The target was a phage tail assembly chaperone-like domain-containing protein from Ketogulonicigenium vulgare. Its site combined an exposed strand with nearby loops and helices, and the binder was a 72-residue minibinder. Every structure and binding outcome described here came from computation rather than experiment.

Target sequence: MTVVNIEIRDAAGTVLNRIAVEESDAPQFVPEGGSFAVLGAASAAMDGLRAERDRRLAASDRYVLPDYPQSDEARVAWLAYRQALRDLPEATADPAQLVWPAGPG

Starting binder sequence: SEEEIIEALIEEAEEEVGWDEEDDIPDVYVELLVPKKGSPEPKPFSFEVDRSKVPKEAFRENLRLNLKVAIQ

This is the structural model for those sequences.
């Protein structure tokens, strides 16, 4: 049993989405006239990047609560850190060269 | 029914993607919990879509196909 990420295209060649499925099941997800391609390790690394980014956002949620006791400077720093996390997948051309933002705390 | 479950999941996915927002966000990642026939526990199903390149209706129809397969 091997789960892979695939890219699904319609008959016109437009990428519809990317899904994680068991490799043997992949053809079942393809629309009429469409196709799929199994994505490589770089795409799997990007999925891992997004999962870790979400974990770091969740770990920092409390610092952006309206009533969390901290200085205005600390709050601004946490907001900037979280924005850097949100921008990271778009800014990362090569997950192998990923640099995680450093948190304020 | 299966159709009702699929429609509910599509609506949840649309909300998670944020389709009606005017932000120019590239790929959006969503994970759904999908019931699977013969399984006591729902199974995670994840996808990534670029809402700037895929029309909403094409997204819905493709996801409907994906969910019909995932439920089996």
């Amino acid at each position: 049993m091997t789960v892979v990420n695939i890219e699904i295209r319609d008959a016109a060649g437009t990428v519809l989405n990317r899904i994680a499925v068991e490799e043997s099941d992949a053809p079942q997800f393809v629309p009429e006239g469409g196709s799929f391609a199994v994505l490589g390790a770089a795409s799997a690394a990007m999925d891992g990047l997004r999962a870790e980014r979400d974990r770091r956002l969740a770990a920092s949620d409390r610092y952006v609560l309206p009533d969390y006791p901290q200085s205005d400077e600390a709050r601004v720093a946490w907001l900037a850190y979280r924005q850097a996390l949100r921008d990271l997948p778009e800014a990362t051309a090569d997950p192998a060269q990923l640099v995680w933002p450093a948190g304020p705390g | 029914s299966e159709e009702e479950i699929i429609e509910a999941l599509i609506e949840e996915a649309e909300e998670e993607v944020g389709w009606d927002e005017e932000d120019d966000i590239p790929d959006v990642y969503v994970e759904l919990l999908v019931p699977k026939k013969g399984s006591p526990e729902p199974k995670p199903f994840s996808f990534e879509v670029d809402r700037s390149k895929v029309p909403k209706e094409a997204f819905r129809e493709n996801l409907r196909l994906n969910l019909k397969v995932a439920i089996q």

In the starting model, the binder's second strand paired with the target's strand through backbone hydrogen bonds to Arg18 and Ala20. The binder's second helix lay against target Leu16, Asn17, Gln28, Phe29 and Pro31. Each mutant was made from, and compared with, the best design so far, called the template.

When L65A was assessed, the mutant was predicted to bind about as strongly as the template. Leu65, in the binder's second helix, had rested on target Pro31, whereas the small alanine made no lasting contact. New contacts elsewhere, including binder Ile25 against target Ala58, may have compensated. The template was unchanged.

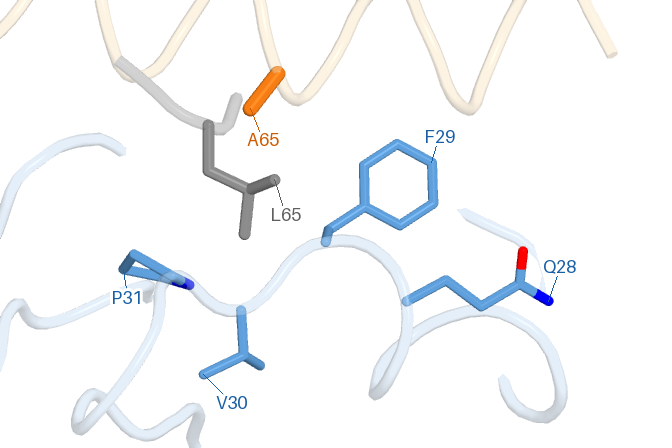
L65A is shown near target Phe29 and Pro31, with the old side chain gray, the new one orange and target residues blue. The close-ups each come from a single predicted structure, whose polar contacts are dashed; some don't hold up in repeat predictions, and the text doesn't count them.

Mutant S46Y was predicted to enhance affinity. On the binder's second strand, tyrosine kept serine's backbone hydrogen bond to target Ala20 and added packing against target Asp47 and Gly48. Glycine leaves room on a helix surface, which a flat ring could plausibly fill. Binder Glu48 also traded its salt bridge with target Arg50 for packing on target Arg18. This mutant became the template.

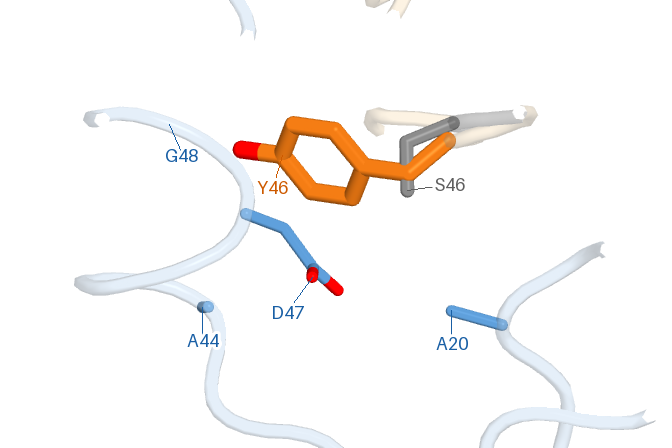
S46Y is shown with target Ala20, Ala44, Asp47 and Gly48, the old binder laid onto the new pose.

Y46F+F47M was scored against the template, and its predicted binding was judged equivalent. Phe46 preserved the backbone bond and ring packing, and also touched target Ala44. Next along the binder strand, Met47 only grazed target Asn17, Arg18 and Ile19, as phenylalanine had. The tyrosine hydroxyl therefore seemed dispensable, although the mutations were not separated. Neither was kept.

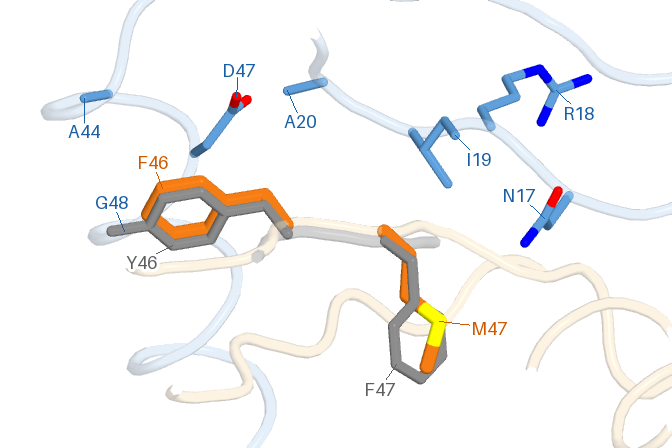
Y46F+F47M is shown with target Asn17 to Ala20, Ala44, Asp47 and Gly48.

Following E31I, predicted binding was reduced. Glu31, in the binder's first strand, had just brushed target Ala51, and isoleucine found no regular partner. Binder Tyr29 lost its contacts with target Arg50 and Asp54, and binder Tyr46 left target Asp47, suggesting an indirect cost through a shifted pose. The mutation was dropped.

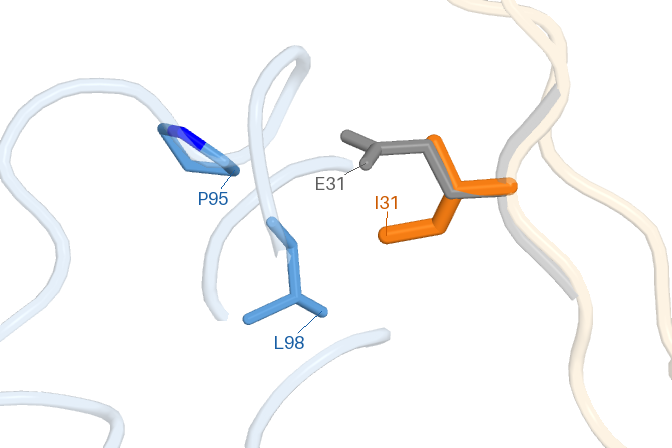
E31I is shown with target Pro95 and Leu98, the old binder laid onto the new pose.

On assessment, V69D was predicted to bind far less strongly than the template. This position in the binder's second helix lay against target Gln28 and Phe29 both before and after. Pressing a carboxylate against an aromatic ring probably cost it water without supplying a charged partner. A new hydrogen bond from binder Asn66 to the backbone of target Phe29 did not make up for it, and valine stayed.

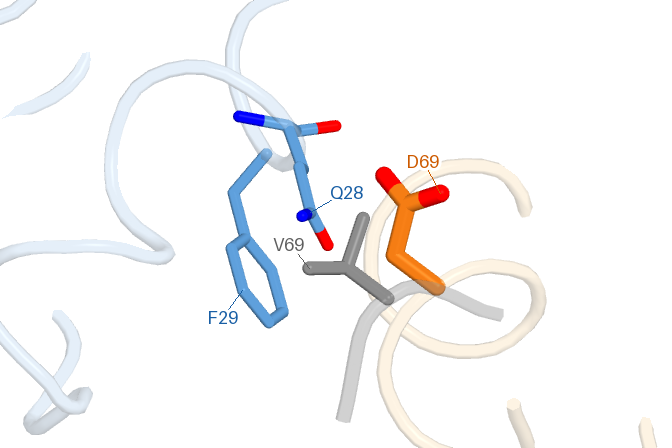
V69D is shown with target Gln28 and Phe29.

Mutant N66Y was predicted to lower affinity sharply. Asn66, in the same binder helix, had hydrogen-bonded to target Asn17 and leaned on target Phe29. The mutant could not be placed reliably on the target, so its contacts were unknown. The ring may have been too bulky for this space, and it was not adopted.

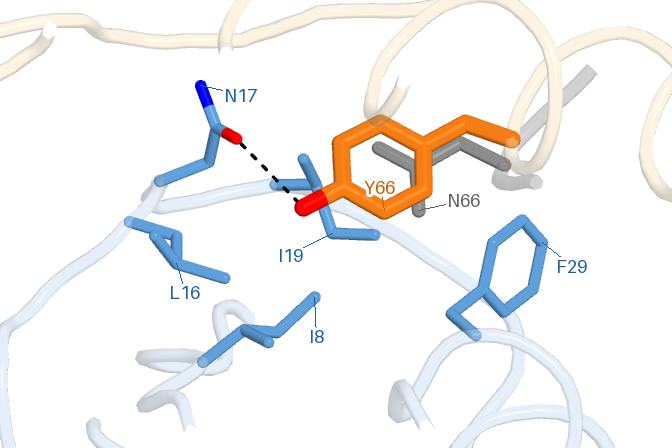
N66Y is shown with target Ile8, Leu16, Asn17, Ile19 and Phe29.

Scored against the template, S39E+N66Q was judged better in predicted binding. Binder loop position 39 made no persistent target contact as either residue. Gln66 retained the contacts with target Asn17 and Phe29 and also reached target Ile19, while binder Val49 settled against target Asn17. A longer, flexible amide offered a plausible explanation, but neither mutation was tested alone. Both entered the template.

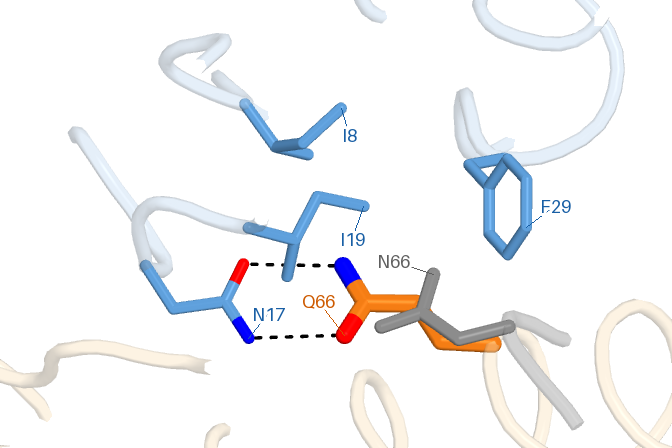
The N66Q mutation is shown with target Ile8, Asn17, Ile19 and Phe29.

Following F47Y, modelled binding was reduced. Phe47, on the binder's second strand, had only skimmed the target strand, whereas tyrosine packed against target Ile19. Binder Tyr29 also gained contact with target Ala51. These gains did not explain the decline, though the hydroxyl may have been poorly accommodated. Phenylalanine was retained.

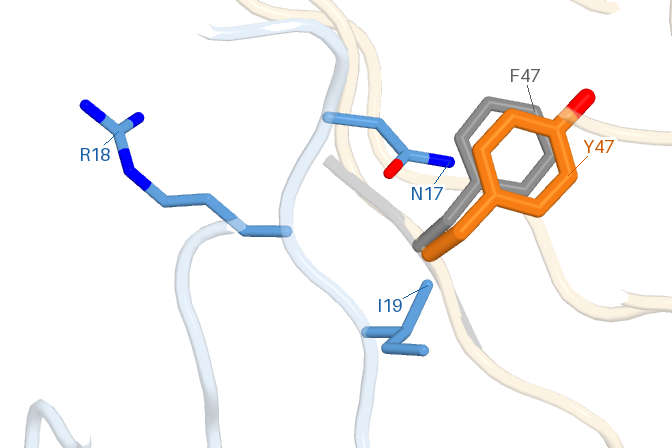
F47Y is shown with target Asn17, Arg18 and Ile19.

When E16D was assessed, it was expected to bind about as strongly as the template. Glu16, in the binder's first helix, had formed a salt bridge with target Arg55, which the shorter aspartate did not maintain. That ion pair apparently contributed little, as is common where water competes for the charges. The template stayed as it was.

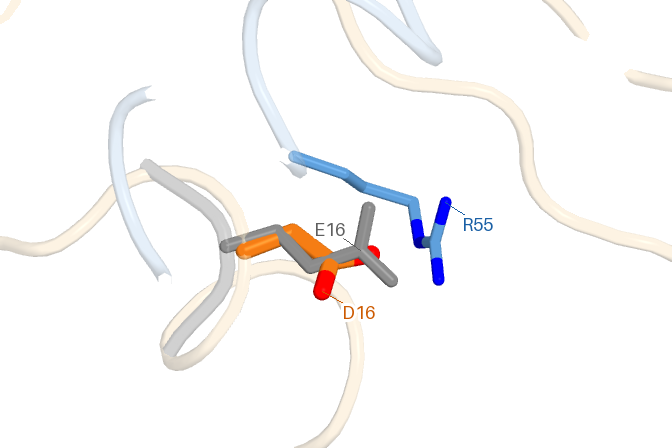
E16D is shown with target Arg55.

Mutant E22D+Y46S was predicted to lower affinity. Binder loop position 22 had no consistent target contact before or after. Restoring serine at binder position 46 kept the backbone bond to target Ala20 but removed the packing on target Ala20, Asp47 and Gly48. Binder Glu48 regained its bridge to target Arg50 and lost its packing on target Arg18. Given the earlier S46Y result, the missing ring was the likelier cause. Both mutations were discarded.

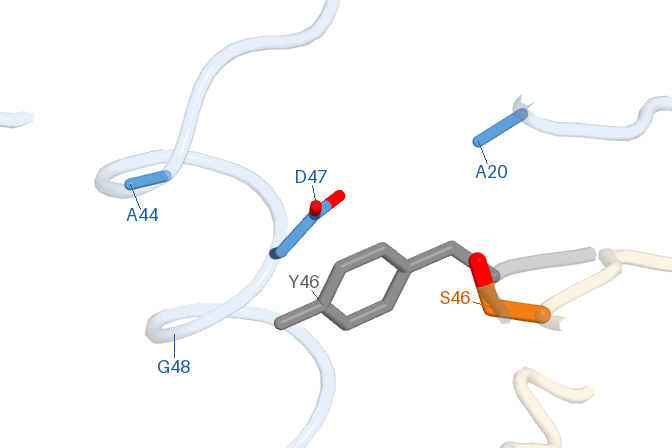
The Y46S mutation is shown with target Ala20, Ala44, Asp47 and Gly48.

N62Y was compared with the template, and its predicted binding was judged far worse. Asn62, in the binder's second helix, had packed on target Leu16 and hydrogen-bonded to target Asn17. Tyrosine still touched Leu16 and reached target Pro31, but the hydrogen bond was gone. Extra packing here and elsewhere apparently could not replace a small, well-placed amide, so asparagine remained.

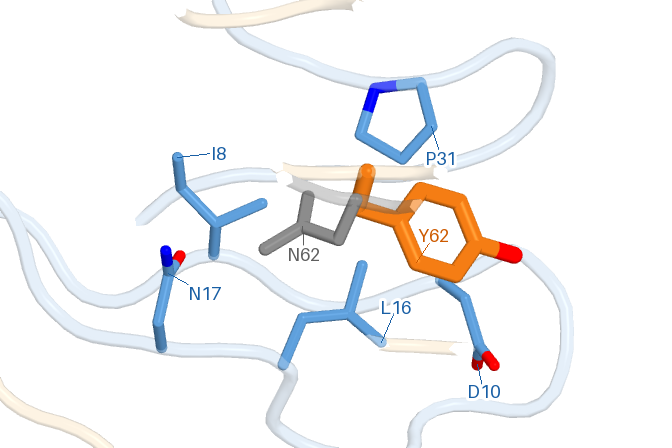
N62Y is shown with target Leu16, Asn17 and Pro31.

Following V30T, computed binding was greatly reduced. Val30, in the binder's first strand, had made only glancing contact with target Ala51, and the mutant gave no trustworthy model of the complex. So faint a contact did not explain the loss, but swapping a methyl for a hydroxyl may have disturbed the binder's own packing. The mutation was set aside.

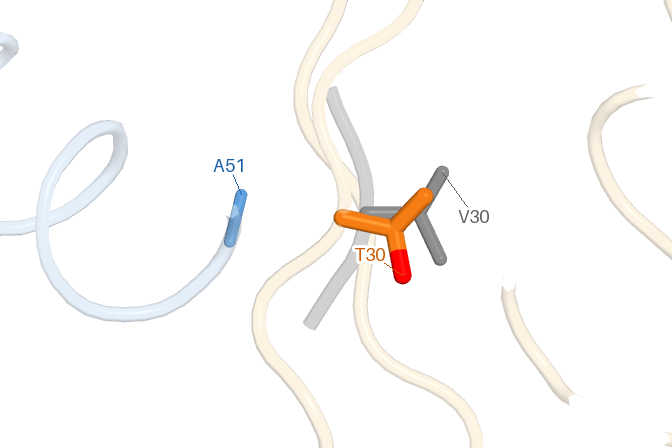
V30T is shown with target Ala51, the mutant laid onto the earlier design's pose.

Assessment of V54M predicted much weaker binding than for the template. Valine and methionine both packed on target Leu16 from this binder loop, while binder Ile25 lost its contact with target Arg86. The contacts offered little explanation, although the longer chain may have fitted poorly and nudged the binder aside. Valine was kept.

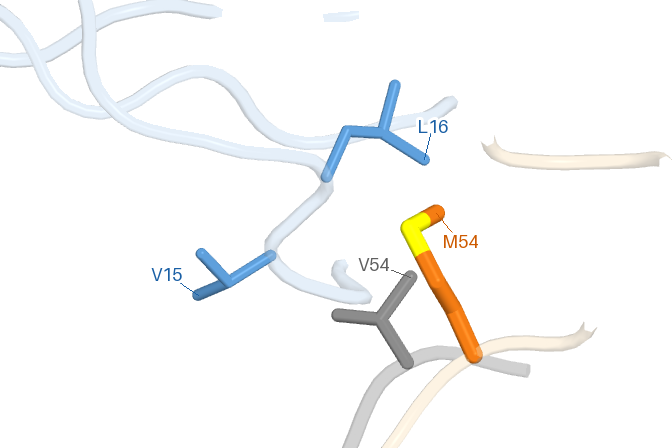
V54M is shown with target Val15 and Leu16.

Mutant Y29Q was predicted to lower affinity. Tyr29, in the binder's first strand, had packed on target Arg50 and made a hydrogen bond involving the backbone with target Asp54. Glutamine touched only target Ala51, and more distant contacts with target Arg55 and Arg86 also disappeared. The broad ring probably helped seat the binder against this helix, and it stayed in the template.

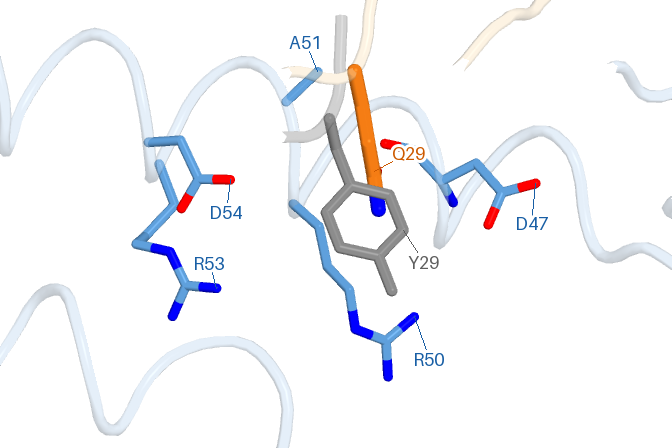
Y29Q is shown with target Arg50, Ala51 and Asp54.

Y46K was scored against the template, and its predicted binding was judged worse. Lysine kept the binder strand's backbone bond to target Ala20 and formed a salt bridge with target Asp47, but lost the ring's packing. Binder Glu48 also lost its packing and salt bridge with target Arg18, although binder Asp27 gained a bridge to that arginine. Covering this patch seemed to matter more than matching its charge, and tyrosine was retained.

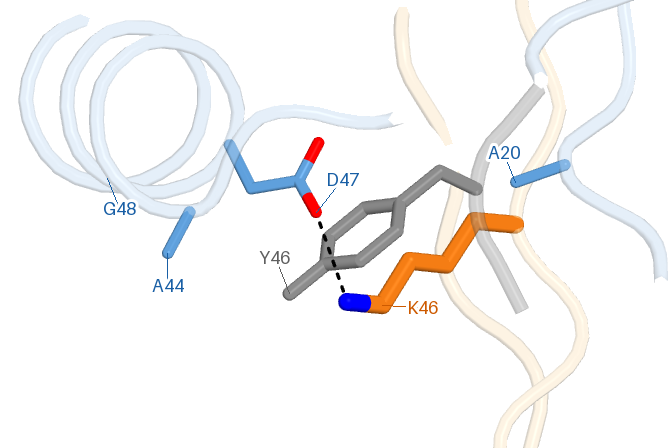
Y46K is shown with target Ala20, Ala44, Asp47 and Gly48.

Following D27N, predicted binding was enhanced. Asp27, in the binder's first strand, had paired with target Arg18 in the starting model, but in the template it only grazed target Asp54, as did asparagine. No new contact accounted for the gain, though removing a negative charge near an aspartate may have eased repulsion. The mutation was carried forward.

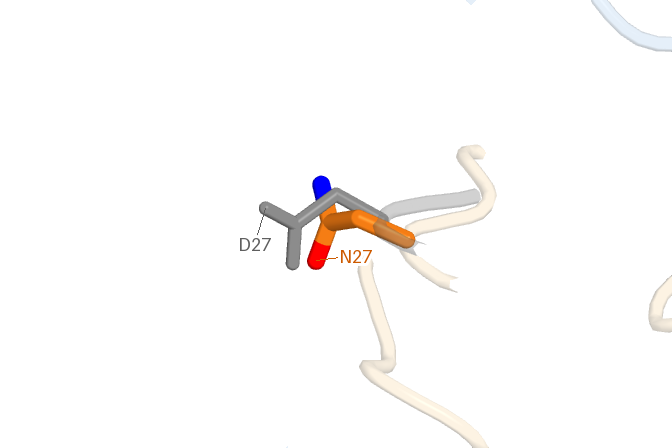
D27N is shown with no target residue close enough to be drawn.

The best design overall was therefore D27N+S39E+S46Y+N66Q. It had a confidently modelled interface and was predicted to bind far better than the starting design.

Final binder sequence: SEEEIIEALIEEAEEEVGWDEEDDIPNVYVELLVPKKGEPEPKPFYFEVDRSKVPKEAFRENLRLQLKVAIQ

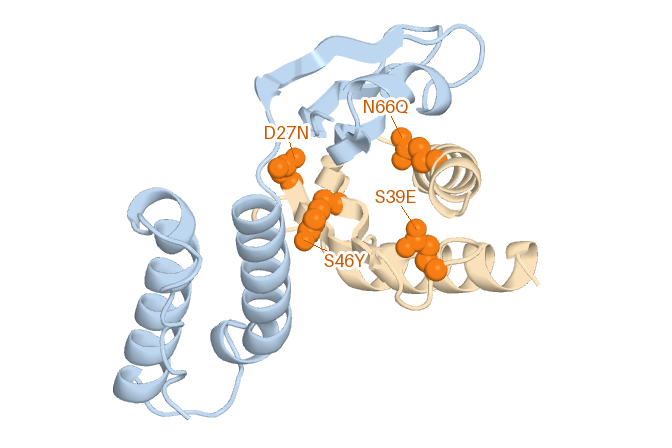
The whole final complex is shown with the target pale blue, the binder pale orange and the side chains that differ from the start as orange spheres.

For this target, the predictions favored a binder strand paired with the target backbone at Arg18 and Ala20, flanked by two aromatic rings. The ring at binder position 46 covered target Ala44, Asp47 and Gly48, and binder Tyr29 lay against target Arg50 and Ala51. In the binder's second helix, they favored amides at positions 62 and 66 to hydrogen-bond with target Asn17. Compact valines suited binder position 69, against target Phe29, and position 54, against target Leu16. A neutral amide was preferred to aspartate at binder position 27, while positions 16 and 65 tolerated shorter side chains.

The predictions disfavored tyrosine at binder positions 47, 62 and 66, a negative charge at 69, methionine at 54, and flexible polar replacements for the rings at 29 and 46. They also favored leaving binder Val30 and Glu31 alone, even though both scarcely met the target. Overall, well-fitted packing and preserved hydrogen bonds appeared more valuable here than added bulk or individual salt bridges.